Eighteen single replacements in a nanobody against a NIPSNAP domain-containing protein

The target is a NIPSNAP domain-containing protein from Thermobacillus; the sequence shown may be one domain of it.

Target sequence: MFICFAEYRIAEENRERYLELMARLRPSYPMVYLYEGTDQPGLFVEVWEAGTREEAERLRAMRLAPDSPWNPVNRLASGTVRMWMFHSV

The starting binder is a nanobody, and residues in both chains are numbered sequentially from the first one shown.

Starting nanobody sequence: QVQLQESGGGLVQAGGSLRLSCTASGRTYTLLAMGWFRQAPGKDREFVAAIALYSPRSDNAGSVKGRFTISRDNAKNTVYLQMNSLKPEDTAVYYCAAQYGLRLRSEEEYKYWGQGTQVTVSS

Modelled complex:
Amino acid sequence: MFICFAEYRIAEENRERYLELMARLRPSYPMVYLYEGTDQPGLFVEVWEAGTREEAERLRAMRLAPDSPWNPVNRLASGTVRMWMFHSV
Amino acid sequence: QVQLQESGGGLVQAGGSLRLSCTASGRTYTLLAMGWFRQAPGKDREFVAAIALYSPRSDNAGSVKGRFTISRDNAKNTVYLQMNSLKPEDTAVYYCAAQYGLRLRSEEEYKYWGQGTQVTVSS
């Protein structure tokens, strides 16, 4: 199993807009899991599950592409959204 | 930024078979799914089949299940629709489409469309 992982902050004034945007996006991406820091309000984590390395690479490429449907998320986040790949051990 | 080219349409007798191909070019590496829709004269365009490009997910409309098979060849950026046991009601223009997500049945999620290829099934 592989995952793609992204972590970023959403300012409180953007929280409602961010959650509405994620509700519209996530049905098209059933492999995405979204978390907020239990003790860190406003810190969000995306976990993207993939069955193969090739799938994980393509998900990461799509998520970070200049014309990605996810670019509105990037504009709400503080700083640059980066994404890292991991595999199960 | 993505162009789709269909091929393989034509005239075929009822009970016959046909294979459609769709080749993607341009910025294809971010596409996650491709599929086929069809439109008969005087009818709305309808979902036929779709496949995820990098996972083992696929879906077929109920009306073609068991008769049509979607497959892919990622080295060629091509998806195929094998159509068996064709019926006159399968007559339509078949459109290839591609998207950045995995809502395979949702026509509104497909951003890129081919020009269509005619399939005519005679009695």

Structures and binding changes alike were computed, and no measurement has confirmed them.

Here Y100N was examined, a replacement in CDR3 of the nanobody. Binding to the target was predicted to be diminished by it. In the starting design, the backbone of Tyr100 hydrogen-bonded to the target's Tyr29, while its side chain lay against Met62 and Pro69 and hydrogen-bonded to Asp67. With asparagine there, the model no longer gave a dependable placement, so the new contacts cannot be read. A likely reason is that asparagine is smaller and has no aromatic ring to cover Met62 and Pro69. The starting design remained the incumbent.

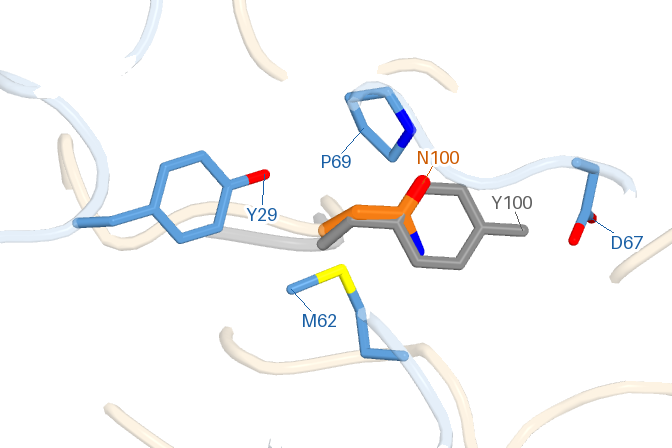
Close-up of Y100N, with the old side chain in gray, the new one in orange and the target's Tyr29, Met62, Asp67 and Pro69 in blue. Only one of the repeated predictions is pictured each time, with dashes for its possible hydrogen bonds; the description keeps to bonds found in a majority of the models.

The R103I variant, also changed in CDR3, was predicted to bind the target worse. Arg103 had rested against the target's Pro27 and Ser28. The isoleucine version had no pose firm enough to show what replaced those contacts. Isoleucine is shorter than arginine and carries no charge, so it may have been the loss of a long, positively charged side chain that hurt. That inference is tentative, because no acidic partner for Arg103 appeared among the contacts. The incumbent was kept.

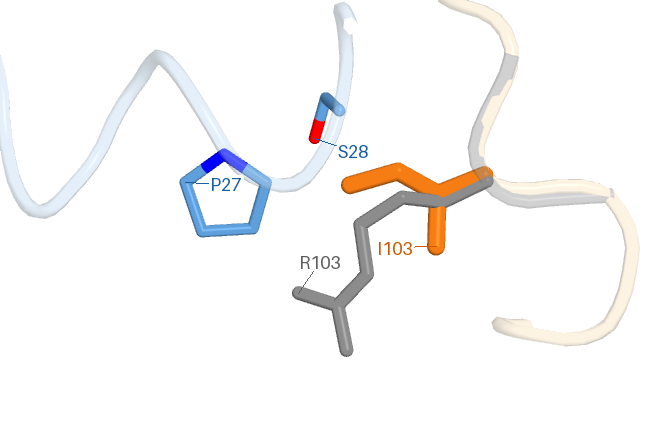
Close-up of R103I, laid onto the earlier design's pose, with the target's Pro27 and Ser28.

What was modeled in this case was S55Y, in CDR2, and it appeared to impair binding to the target. Ser55 had been a minor participant, just grazing the target's Glu55, which happens to share its number. The tyrosine variant could not be placed with any certainty. Tyrosine is far bulkier than serine, and the simplest inference is that this spot had little room for a larger side chain. The incumbent did not change.

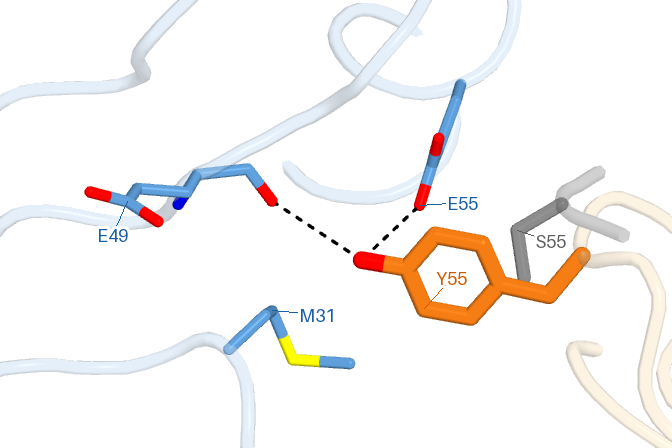
Close-up of S55Y, with the target's Met31, Glu49 and Glu55.

Variant L32N, a CDR1 replacement, was annotated by the prediction as strongly affinity-lowering. Leu32 had sat among the target's Tyr29, Leu59 and Met62, a largely hydrophobic setting. The model did not settle on a reliable position for the asparagine variant. Asparagine is polar, and burying it against leucine and methionine would probably cost more than it returned. Leu32 therefore stayed in the incumbent.

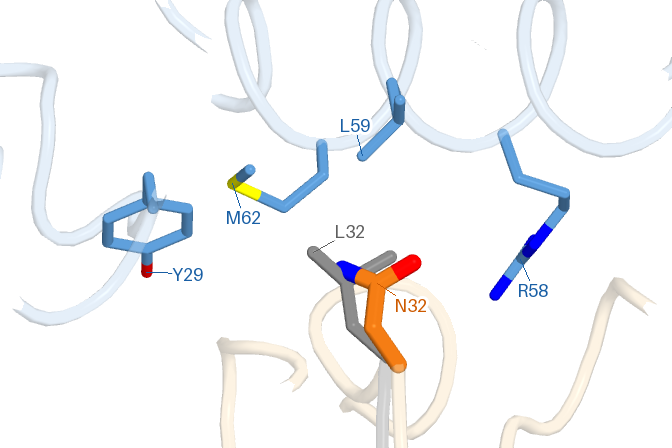
Close-up of L32N, with the target's Tyr29, Arg58, Leu59 and Met62.

Here S55T was examined, at the CDR2 position where tyrosine had been tried. Binding to the target was expected to be diminished by it. The original serine only brushed the target's Glu55, and the threonine variant again lacked a pose that could be trusted. Threonine keeps the hydroxyl group of serine and adds just one methyl group. Polarity was thus largely preserved, which leaves the added bulk as the likelier problem, in keeping with the tyrosine result. Ser55 was retained.

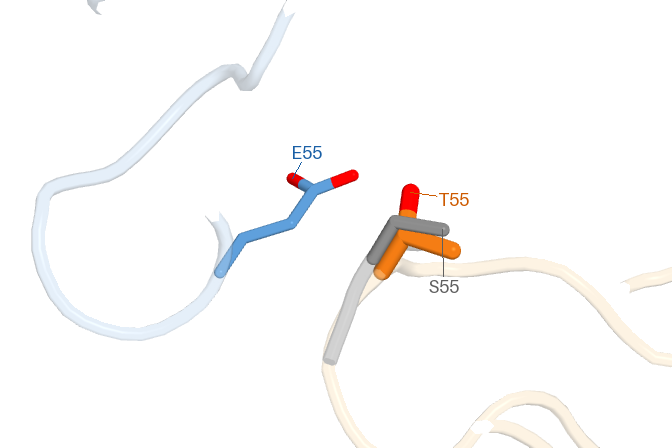
Close-up of S55T, with the target's Glu55.

The E109L variant was predicted to bind the target worse. Glu109 lies in CDR3, and its side chain had hydrogen-bonded to the target's Ser28. Leucine is similar in size but cannot form a hydrogen bond through its side chain, so that link would have been lost. The variant's own pose was too uncertain to show whether anything took its place. Losing a polar partner for Ser28 is a reasonable inference for the decline, though not one the model could display. Glu109 stayed.

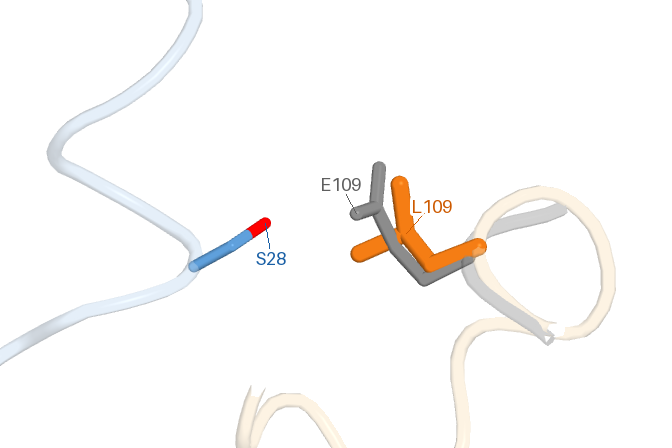
Close-up of E109L, with the target's Ser28.

What was modeled in this case was L32M, a second replacement at the CDR1 leucine, and it appeared to impair binding to the target by a large margin. Leu32 had been in contact with the target's Tyr29, Leu59 and Met62. Methionine is also hydrophobic, yet the model found no convincing placement for this variant either. Greasiness alone was evidently not enough in the prediction. Methionine is longer and unbranched, so the compact, branched shape of leucine probably matters as well. The incumbent carried on unchanged.

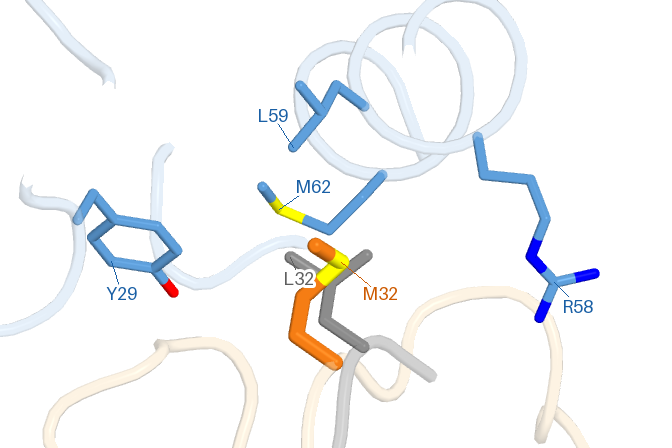
Close-up of L32M, with the target's Tyr29, Arg58, Leu59 and Met62.

Variant Y54D, in CDR2, was annotated by the prediction as roughly affinity-preserving. Tyr54 had lain across the target's Glu54, Glu55 and Arg58. Aspartate still touched Glu55 and Arg58, but it placed a negative charge close to that of Glu55. Elsewhere in the nanobody, the backbones of Thr28 and Leu31 each gained a hydrogen bond to Arg58, and Tyr100 now packed against Asp67. The unfavorable charge and the new contacts may have offset each other. With no clear gain, Y54D was not carried forward.

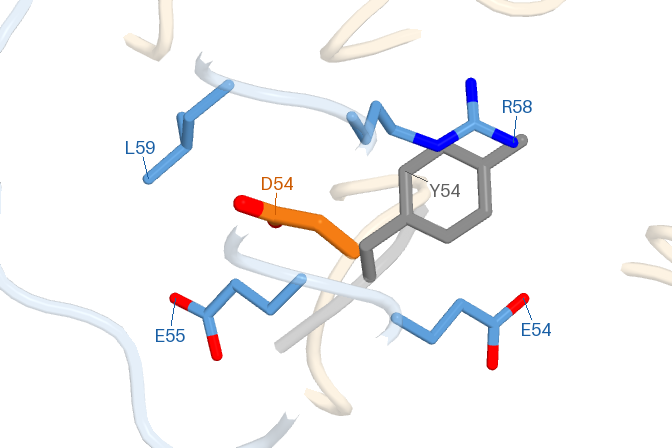
Close-up of Y54D, with the target's Glu54, Glu55, Arg58 and Leu59.

Here L32H was examined, once more at the CDR1 leucine. Binding to the target was predicted to be greatly diminished by it. Leu32 had filled the space beside the target's Tyr29, Leu59 and Met62, and no believable pose emerged with histidine there. Histidine brings a ring, but a polar one, and it is a poor replacement for a compact hydrophobic side chain. That reading fits the asparagine and methionine results too: one lost the hydrophobic character, the other the shape. Leu32 remained.

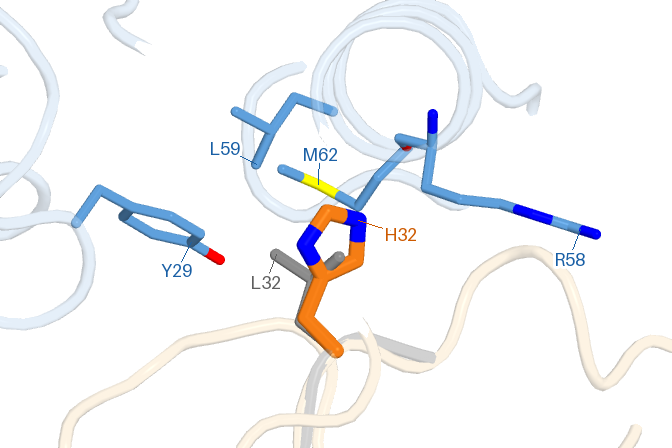
Close-up of L32H, laid onto the earlier design's pose, with the target's Tyr29, Arg58, Leu59 and Met62.

The Y54G variant was predicted to bind the target better. This CDR2 replacement removed the whole side chain that had rested on the target's Glu54, Glu55 and Arg58. In exchange, the backbone of Gly54 hydrogen-bonded to Thr52. The backbones of Thr28 and Leu31 gained hydrogen bonds to Arg58, and Thr30 came to rest on Ala65. There were losses as well: Leu32 no longer touched the target's Tyr29, and Leu102 gave up a backbone hydrogen bond with Ser28 and its contact with Pro30. A plausible inference is that removing the bulky ring let the nanobody settle differently on the target. Y54G was carried forward, making this the new incumbent.

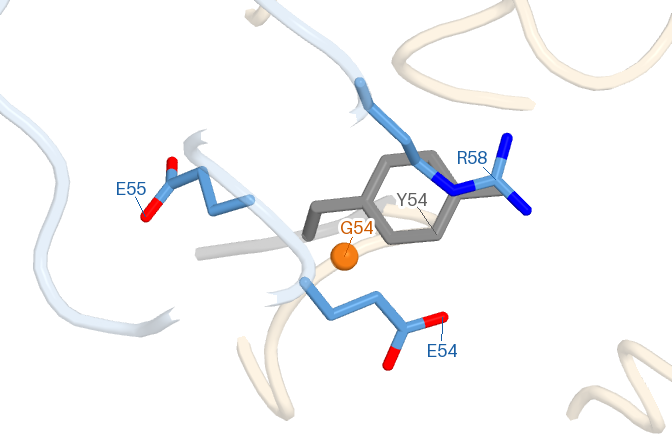
Close-up of Y54G, with the target's Glu54, Glu55 and Arg58.

What was modeled in this case was Y29D, in CDR1 on top of Y54G, and it appeared to enhance binding to the target. In the incumbent, the nanobody's Tyr29 had packed against the target's Ala61. Aspartate made only slight contact with Ala61 and Arg58. Its negative charge near the positive Arg58 could be favorable, but no salt bridge was modeled, so the contacts do not really account for the gain. Y29D joined Y54G in the incumbent.

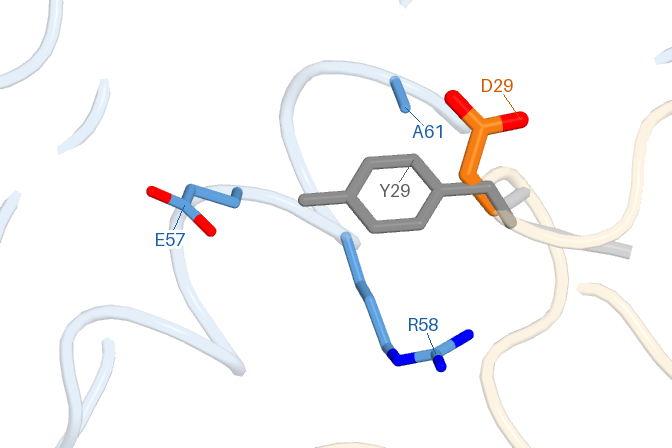
Close-up of Y29D, with the target's Glu57, Arg58 and Ala61.

Variant Y100I was annotated by the prediction as strongly affinity-lowering. In the incumbent, the backbone of this CDR3 residue hydrogen-bonded to the target's Tyr29. Its side chain packed against Met62, Asp67, Ser68 and Pro69 and hydrogen-bonded to Asp67. The model gave no solid placement once isoleucine was introduced. Isoleucine is hydrophobic but lacks a flat aromatic ring, and that absence, shared with the asparagine variant, is the likeliest reason for the decline. Tyr100 was kept.

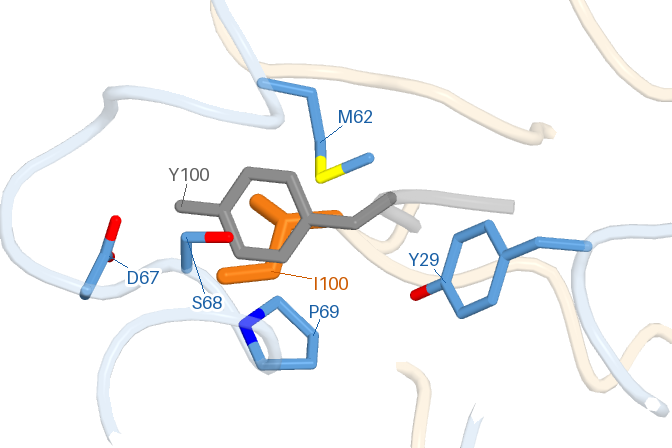
Close-up of Y100I, with the target's Tyr29, Met62, Asp67, Ser68 and Pro69.

Here G54H was examined, putting a side chain back at the CDR2 position that had become glycine. Binding to the target was predicted to be greatly diminished by it. Histidine packed against the target's Glu54, Glu55 and Arg58 and hydrogen-bonded to Arg58, whereas Gly54 had offered only its backbone bond to Thr52. Leu32 and Leu102 also recovered contacts they had lost with Y54G. However, Leu32 came away from Met62, Leu53 from Arg58, and Asn74 lost its hydrogen bond to Glu54. More contacts at position 54 thus did not mean better predicted binding, perhaps because a bulky side chain there disturbs its surroundings. Gly54 stayed.

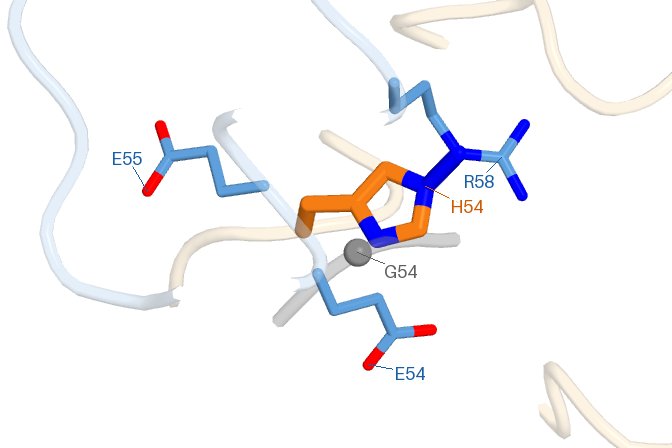
Close-up of G54H, with the target's Glu54, Glu55 and Arg58.

The G101W variant was predicted to bind the target much worse. Gly101, in CDR3, had made only marginal contact with the target's Tyr29. Tryptophan packed against Ser28, Tyr29 and Pro69, an apparent improvement if contacts are simply listed. The likely cost is size: exchanging the smallest residue for the largest may have strained the loop or crowded its neighbors, although the contacts themselves do not show this. The incumbent held its place.

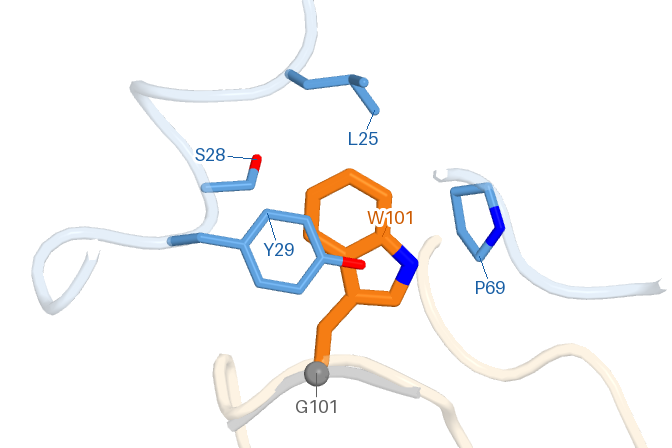
Close-up of G101W, with the target's Leu25, Ser28, Tyr29 and Pro69.

What was modeled in this case was R103Y, in CDR3, and it appeared to impair binding to the target. Arg103 had packed against the target's Ser28. Tyrosine kept that contact, added one with Pro30, and used its side chain to hydrogen-bond to the backbone of Pro27. The contacts therefore do not explain the decline. Tyrosine and isoleucine differ in many ways, but both lack arginine's positive charge, which may be what this position needs. Arg103 was retained.

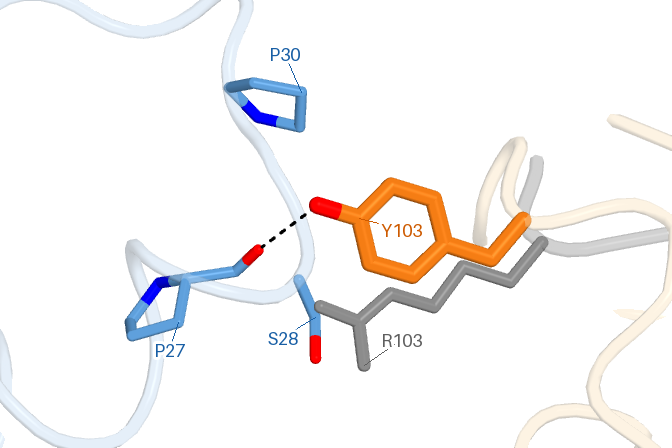
Close-up of R103Y, with the target's Pro27, Ser28 and Pro30.

Variant T28Y, in CDR1, was annotated by the prediction as strongly affinity-enhancing. The backbone of residue 28 hydrogen-bonded to the target's Arg58 both before and after the replacement. Two other bonds disappeared: the one from the Gly54 backbone to Thr52 and the one from Tyr100 to Asp67. Tyrosine is larger than threonine and aromatic, which could help near Arg58, but no packing by the new side chain was modeled. The size of the gain remains unexplained by the contacts. T28Y was carried forward with Y54G and Y29D.

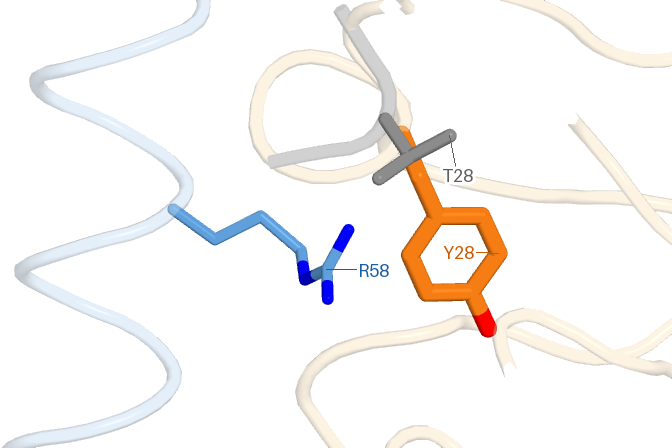
Close-up of T28Y, with the target's Arg58.

Here Y100F was examined, a replacement that removes only the hydroxyl group from the CDR3 tyrosine. Binding to the target was predicted to be essentially unaffected by it. Phenylalanine kept the backbone hydrogen bond to the target's Tyr29 and the packing against Met62, Asp67, Ser68 and Pro69. In this incumbent, Tyr100 had already lost its hydrogen bond to Asp67, so its hydroxyl group probably contributed little. The ring appears to be the important part, which fits the declines with asparagine and isoleucine. Without a clear gain, the tyrosine stayed.

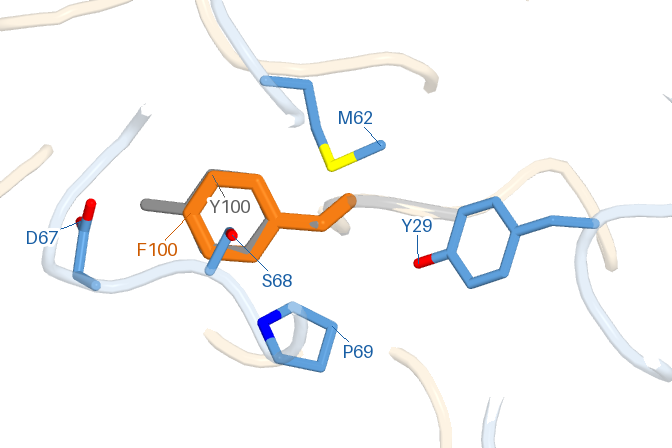
Close-up of Y100F, with the target's Tyr29, Met62, Asp67, Ser68 and Pro69.

The T30K variant, altered in CDR1, was predicted to bind the target much worse. Thr30 had packed against the target's Ala61 and Ala65, and lysine touched the same two residues. Elsewhere, Arg27 gained a salt bridge with Asp67, Tyr100 regained its hydrogen bond to Asp67, and Glu109 hydrogen-bonded to Ser28. Against that, the backbone bond from Gln1 to Asp67 was lost, as was the contact between Tyr100 and Ser68. A long, charged side chain is a poor match for two small, nonpolar alanines, which may outweigh the gains. Thr30 was kept.

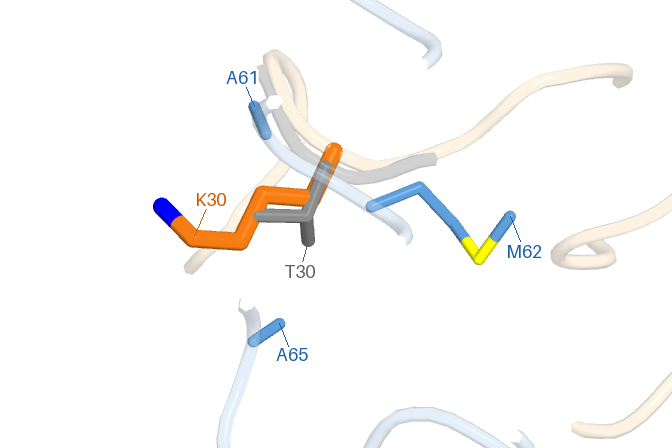
Close-up of T30K, with the target's Ala61, Met62 and Ala65.

The best design overall was therefore the starting nanobody with Y54G, Y29D and T28Y, predicted to bind far better than the original.

Final nanobody sequence: QVQLQESGGGLVQAGGSLRLSCTASGRYDTLLAMGWFRQAPGKDREFVAAIALGSPRSDNAGSVKGRFTISRDNAKNTVYLQMNSLKPEDTAVYYCAAQYGLRLRSEEEYKYWGQGTQVTVSS

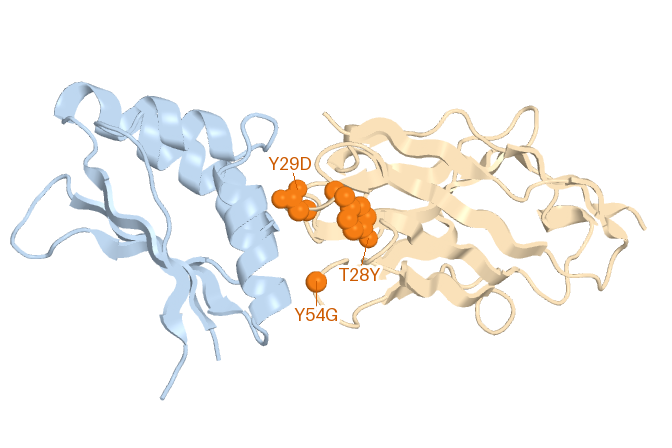
The whole final complex, with the target in pale blue, the nanobody in pale orange and the side chains that differ from the start as orange spheres.

Taken together, the predictions favor a binder that presents a compact hydrophobic side chain to the target's Leu59 and Met62. Leucine at position 32 filled that role, and asparagine, histidine and even methionine were all predicted to be much worse. They also favor an aromatic ring at position 100, against Met62, Asp67, Ser68 and Pro69. Tyrosine and phenylalanine were about equal there, while asparagine and isoleucine fell short. Arginine is the better choice at position 103 beside Ser28, although the reason is less certain.

Around the target's Arg58 and its neighboring glutamates, the predictions favor restraint in CDR2. Glycine at position 54 outperformed both tyrosine and histidine, and aspartate gave no clear gain over tyrosine. Serine at position 55 was better than threonine or tyrosine, so added bulk is best avoided there. In CDR1, aspartate at position 29 and tyrosine at position 28 were both favored, but the modeled contacts explain neither well, so they are safer taken as observations than as rules. Threonine suits position 30, facing Ala61 and Ala65, better than lysine does.

CDR3 adds two cautions: keep glycine at position 101 rather than tryptophan, and keep glutamate at position 109 rather than leucine. The final model also shows hydrogen bonds from Gln1, Lys111 and Tyr112 to Asp67, from Leu31 to Arg58 and from Asn74 to Glu54. None of those five positions was varied, so their importance is untested. The broadest lesson is that counting contacts was a poor guide here: histidine at position 54, tryptophan at 101 and tyrosine at 103 all gained contacts at the altered residue, yet were predicted to bind worse.